# Nanobody design review: a DUF488 domain-containing protein

Target, a DUF488 domain-containing protein from the Terrabacteria group: MDHIKIKRVYEPPEDTDGKRILVDRLWPRGISKKRAALDSWAKEIAPSPDLRKWFGHEAKKLNDFGKAYRGELTRNPDAMAWASKIADWLKQGDVTLLYAAKNPQVNHALILKDWLEQKILKIEI

Starting nanobody, numbered sequentially along the chain: DVQLQASGGGSVQAGGSLRLSCVASQNIESFGLMGWYRQVPGSQRERVALIRGSATAYAGSVEGRFTISRDNAKNSIYLQMNNLKPEDSAVYYCRATNRGDYWGQGTQVTVSS

Modelled complex:
């Protein structure tokens, strides 16, 4: 409860997901709006197109990707606005970041979750 | 019902160290926000250190001196307090939230000059 979680958008929605936020820049292929059951689409905080292309979801690049993506988030005013909104939602339950990438251990949502947790704690302290 | 038991307080001279422990009666992975707070008589409880997931944050007055950590296997969070000052003297409370808001009973820390 009161957790930021990540989940593939293709997995079935569950009541325990809380607020469901898609964090990919592009709409995932093969899923309808109804089946995705989003509360929001935060495409403005997804990695830049060039960074996503360079990353290619390659495990060996995850550390360097993480550094670059955190830099993008820190410079992006929309990311701080989303951190504030998510902090408010966490008062009422869980928040689940949805992503399309196949590997649950190698994706941008992992980095975004950690970044949000840090920013939200700065708001809460 | 969740119970939190705080321990590890005591008396120490300025510059000394103490480690506080807070043991939960249930799996602490179920909590979203956990932390340590402190209170001197006549004042409101103030935030000392918070932990959520892998992220930690500290009040400015303790940053660099205190470290919050957790051990899921022991259902515990800790507060390592180094370079203690007389103004750190207080009753320290651990707190955890999920759907409810749970507080430990507190442990007294007294720092003498």

All structures and binding changes described here were computed, not measured.

## I51->E and Y58->W

Introducing I51->E and Y58->W gave much looser predicted binding than the starting design. These CDR2 positions had only grazed target L121 and I125, respectively. The variant had no reliable pose, so neither mutation could be singled out.

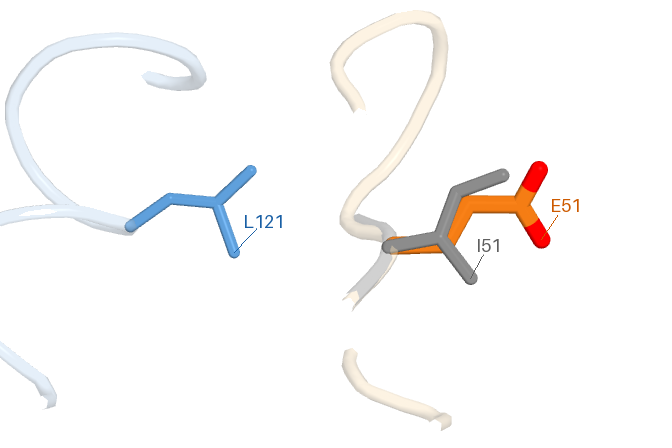
I51->E near target L121, with the old side chain gray, the new one orange and target residues blue. Dashes in these pictures mark polar contacts in a single prediction; the discussion ignores those that don't recur across predictions.

## G32->S and N98->R

When G32->S and N98->R were introduced, predicted binding declined sharply. G32 in CDR1 had formed a backbone-to-backbone hydrogen bond with target M1, while N98 in CDR3 had brushed target M1 and D2. Larger residues may have crowded the target's N-terminus, but the pose was too uncertain to tell.

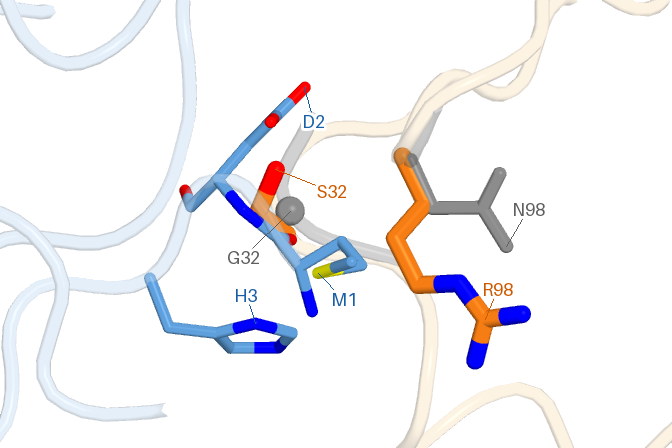
G32->S and N98->R, overlaid on the earlier pose, with target M1, D2 and H3.

## F31->V and R52->L

The F31->V and R52->L variant showed predicted binding on par with the starting design. In CDR2, R52 had hydrogen-bonded to the target's D2 backbone, packed against L121 and formed a salt bridge with E124. Leucine instead packed against target E117, I120 and L121. Meanwhile, CDR1 lost its backbone hydrogen bonds to target H3 and M1. Better packing may have offset that loss, and the starting design remained the current lead.

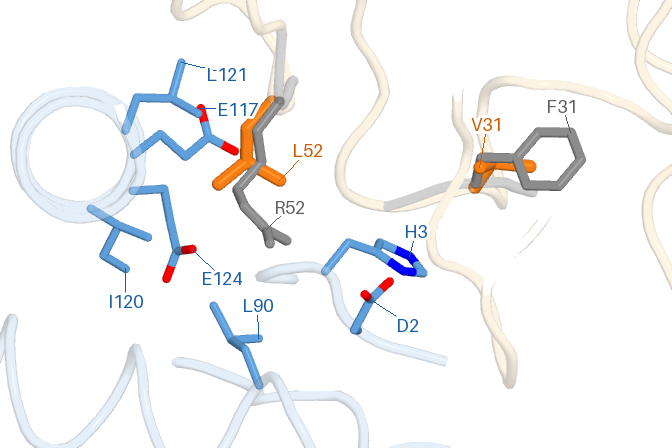
F31->V and R52->L with target D2, H3, E117, I120, L121 and E124.

## E29->D

I'd call E29->D a loser for predicted binding. The backbone of E29 in CDR1 had hydrogen-bonded to target H3, whereas aspartate made no lasting contact. Since the charge was unchanged, the shorter side chain may have altered how the loop sat.

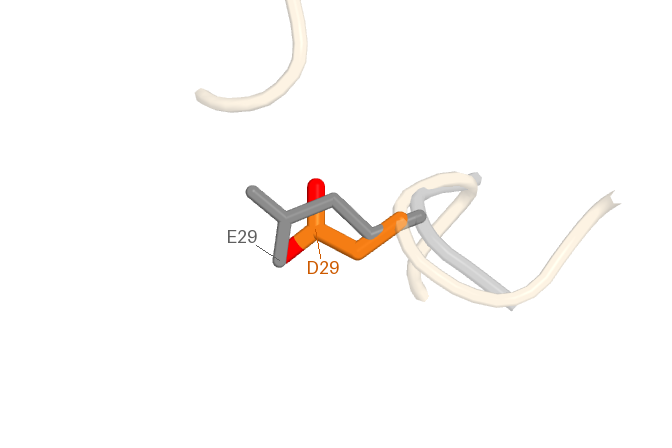
E29->D, with the old binder overlaid on the new pose.

## S30->E and N98->D

With S30->E and N98->D, the nanobody was expected to bind far less tightly. Both positions had lightly touched target M1, with S30 also near H3 and N98 near D2. Added negative charge beside the target's acidic D2 could have been unfavorable, though no dependable pose supported this.

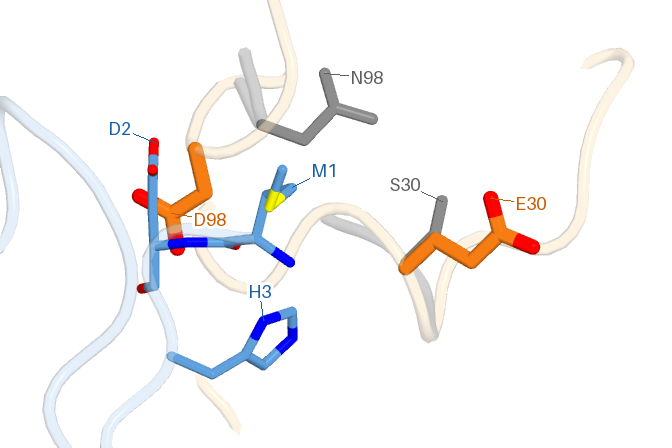
S30->E and N98->D, overlaid on the earlier pose, with target M1, D2 and H3.

## Y58->R and R99->K

The predicted consequence of Y58->R and R99->K was greatly weakened binding. Y58 had skimmed target I125, and R99 in CDR3 had packed against target M1. The variant could not be placed with confidence, leaving the loss unexplained.

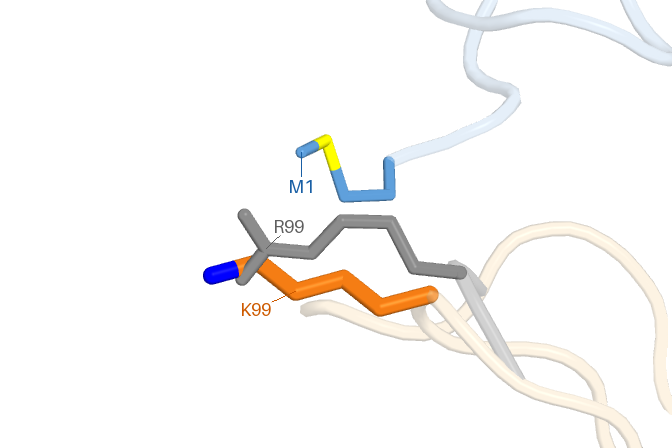
R99->K, overlaid on the earlier pose, with target M1.

## G53->H

Introducing G53->H led to much looser predicted binding. This CDR2 glycine had just reached target E117, and the variant had no trustworthy pose. A bulky ring may not have fitted so close to the target's helix.

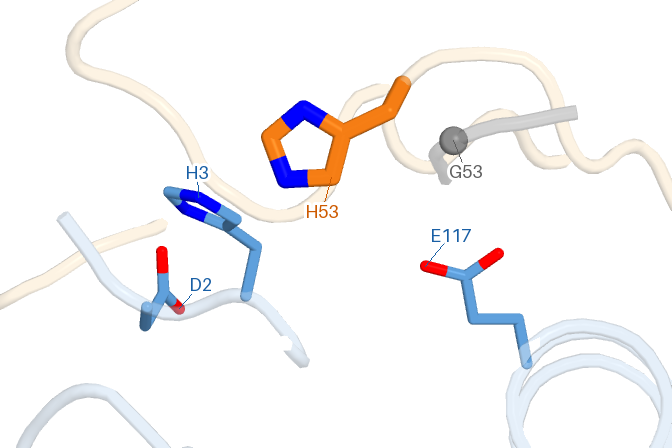
G53->H with target D2, H3 and E117.

## S30->Q and G53->S

When S30->Q and G53->S went in together, predicted binding improved, and the variant became the current lead. Q30 kept a light contact with target H3 but not M1, while S53 brushed target K113 as well as E117. A small hydroxyl plausibly suited those charged neighbors, although neither mutation was tested alone.

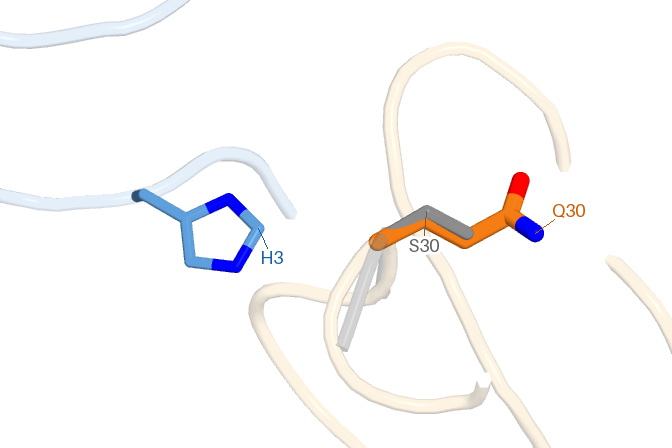
S30->Q beside target H3.

## S53->G and T97->V

The S53->G and T97->V variant showed weaker predicted binding than the current lead. Restoring glycine removed the touch on target K113. V97 in CDR3 grazed target D2, where threonine had made no stable contact, and binder S54 gained a hydrogen bond to target D114. The decline fitted a useful role for S53, but V97 could also have caused it.

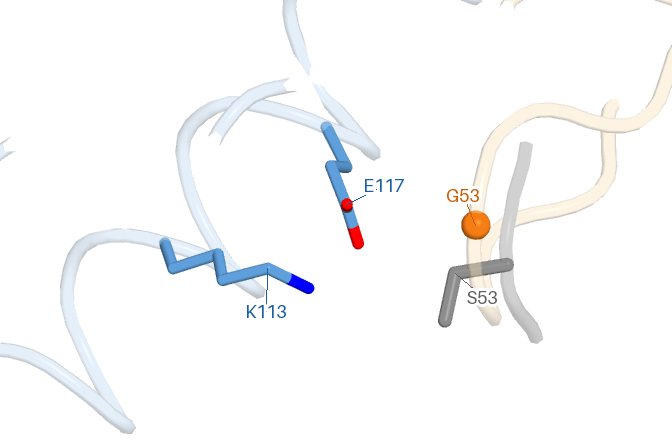
S53->G with target K113 and E117.

## Y58->K and N98->Y

I'd call Y58->K with N98->Y a heavy loser for predicted binding. The original residues had made only glancing contacts, Y58 with target I125 and N98 with target M1 and D2. No credible pose emerged. Both positions had now fared badly repeatedly, but always alongside another mutation.

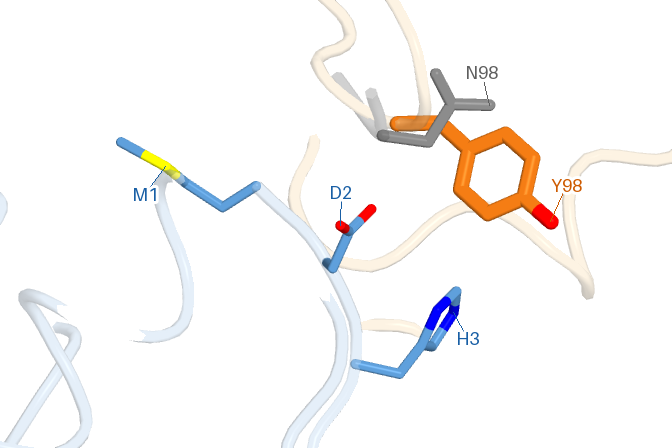
N98->Y, overlaid on the earlier pose, with target M1, D2 and H3.

## G32->R

With G32->R, the nanobody was expected to bind far less tightly. Glycine had lain lightly against target M1, D2 and H3. Arginine packed against target D2 and L90 and formed a salt bridge with E124, while binder R52 switched its salt bridge from target E124 to E117. Binder R99 gained a hydrogen bond to the target's Q92 backbone, but binder F31 lost its bond to H3. The new contacts apparently did not compensate for disturbing CDR1.

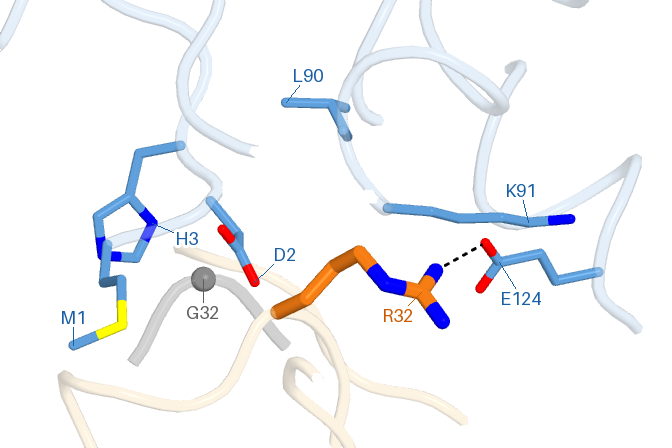
G32->R with target M1, D2, H3, L90 and E124.

## F31->T

The predicted consequence of F31->T was greatly weakened binding. Threonine only brushed target D2 and H3, and the backbone hydrogen bonds from binder positions 29 and 31 to H3 disappeared. The earlier valine variant had lost them too, suggesting that phenylalanine supported the loop's shape better than small, branched residues.

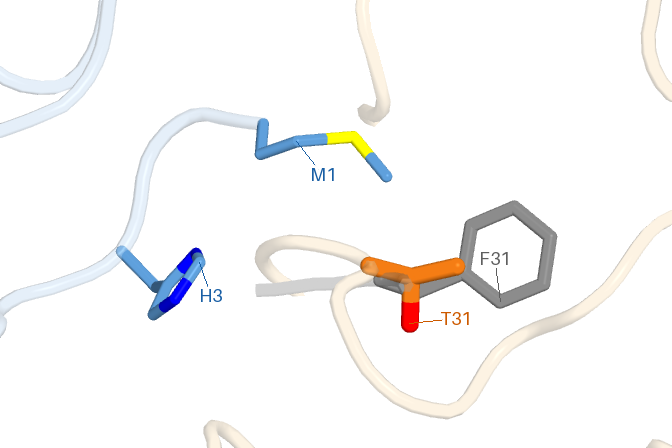
F31->T with target M1 and H3.

## R52->K and T97->K

Introducing R52->K and T97->K gave much looser predicted binding. R52 had engaged target D2, L121 and E124, while T97 had had no consistent partner. Keeping a positive charge at 52 was not enough in this pair, but without a reliable pose either lysine could have been responsible.

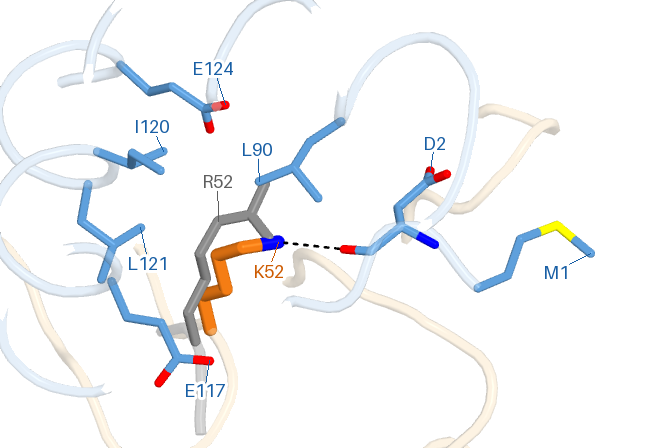
R52->K with target D2, E117, I120, L121 and E124.

## S53->N and R99->Y

When S53->N and R99->Y were introduced, predicted binding declined steeply. S53 had sat near target K113 and E117, while R99 made no persistent contact in the current lead. Asparagine may have been too large, as suspected for histidine, but the uncertain pose and second mutation left this open.

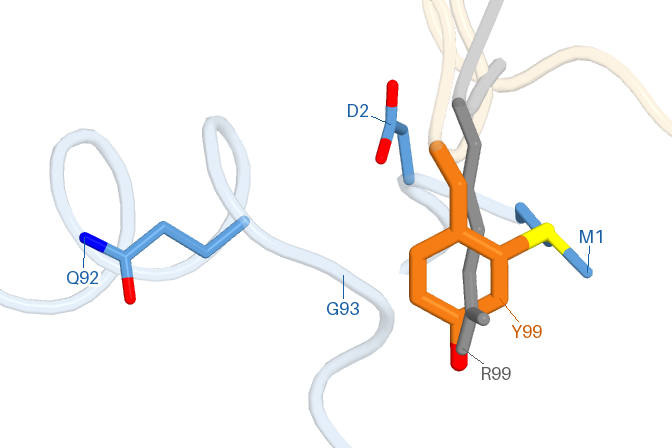
R99->Y with target M1, D2, Q92 and G93.

## L33->Q and L50->V

The L33->Q and L50->V variant showed predicted binding on par with the current lead and was not retained. In CDR1, L33 had grazed target L121 and E124, whereas glutamine packed against L121. In CDR2, the shorter V50 kept target L121 but gave up E124 and I125. Binder R52 moved its salt bridge from target E124 to E117, and binder N98 gained a backbone hydrogen bond with target M1. Gains and losses seemed to balance.

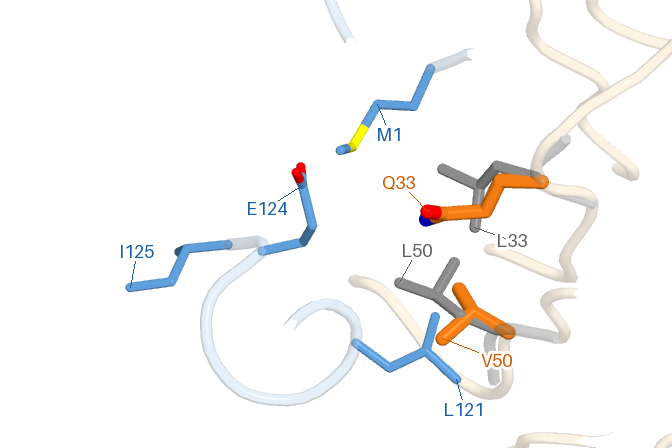
L33->Q and L50->V with target M1, L121, E124 and I125.

## Q30->M

I'd call Q30->M neutral for predicted binding, and Q30 stayed. Methionine touched target M1 as well as H3, both faintly, and binder N98 gained packing against M1. This peripheral position appeared to accept a polar or nonpolar side chain.

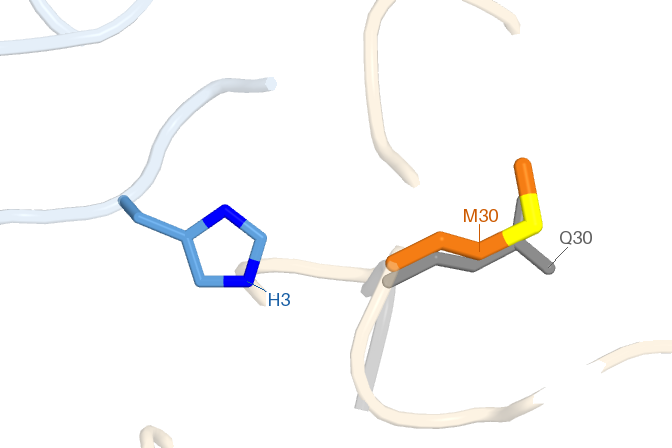
Q30->M beside target H3.

## A55->M

With A55->M, the nanobody was expected to bind less tightly. This CDR2 alanine had packed against target E117 and Q118. Methionine packed against D114 and E117 instead, and binder L33 gained packing against target E124. The long nonpolar side chain probably suited this acidic stretch less well than a close-fitting methyl group.

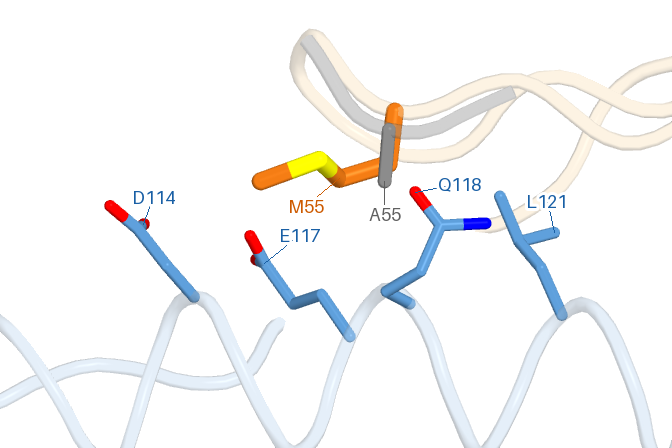
A55->M with target D114, E117, Q118 and L121.

## R52->M

The predicted consequence of R52->M was strengthened binding, making this variant the current lead. Methionine gave up arginine's hydrogen bond to target D2 and salt bridge with E124, and packed against E117, I120 and L121, as leucine had. Binder S53 gained a hydrogen bond to target K113, and binder S54 gained bonds to target D114 and E117. A flexible hydrophobic side chain apparently let CDR2 settle against the helix.

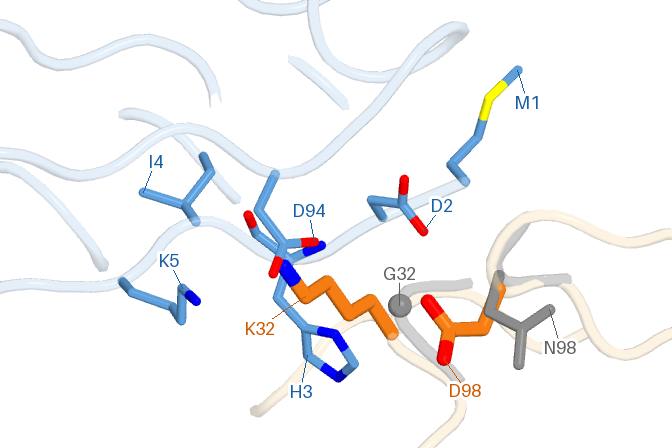
G32->K and N98->D, overlaid on the earlier pose, with target M1, D2 and H3.

## Order of comparison: G32->K and N98->D

Introducing G32->K and N98->D, a variant made just before the methionine change at 52 and compared with the lead that still carried R52, gave much looser predicted binding. Both positions had lightly touched target M1 and D2, and G32 also H3. No dependable pose emerged. The result fitted a need for glycine at 32 without isolating it.

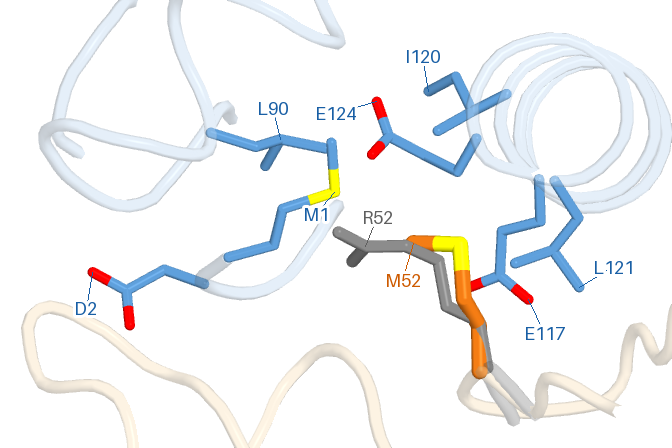
R52->M with target D2, E117, I120, L121 and E124.

## The final design

The best design carried S30->Q, R52->M and G53->S. It had a confidently modelled interface and far stronger predicted binding than the start.

Final nanobody: DVQLQASGGGSVQAGGSLRLSCVASQNIEQFGLMGWYRQVPGSQRERVALIMSSATAYAGSVEGRFTISRDNAKNSIYLQMNNLKPEDSAVYYCRATNRGDYWGQGTQVTVSS

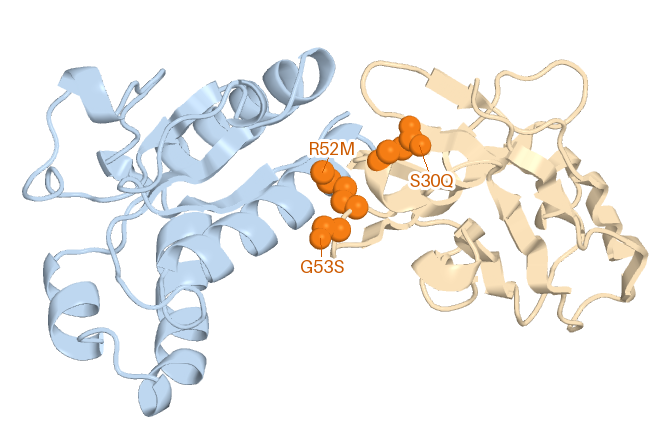
The final complex, with the target pale blue, the binder pale orange and the changed side chains as orange spheres.

## What this target wants

The predictions favored hydrophobic packing against the target's C-terminal helix and tail. Binder M52 covered E117, I120 and L121, while binder L50 and A57 met L121 and I125. Framework R47 hydrogen-bonded to the target's E124 backbone. Along the helix's polar stretch, small residues were favored: binder S53 and S54 hydrogen-bonded to K113, D114 and E117, and binder A55 packed against E117 and Q118.

The target's N-terminus was held largely through backbone hydrogen bonds, with binder E29 and F31 bonding to H3, and binder G32, T97 and N98 to M1. The predictions favored keeping glutamate at 29, phenylalanine at 31 and glycine at 32, while position 30 was more tolerant.

They disfavored bulk at binder positions 32, 53 and 55, and small, branched residues at 31. Changes at 58, 98 and 99 also fared badly, though only in pairs. Preserving the fit of the loops appeared to matter more than adding salt bridges.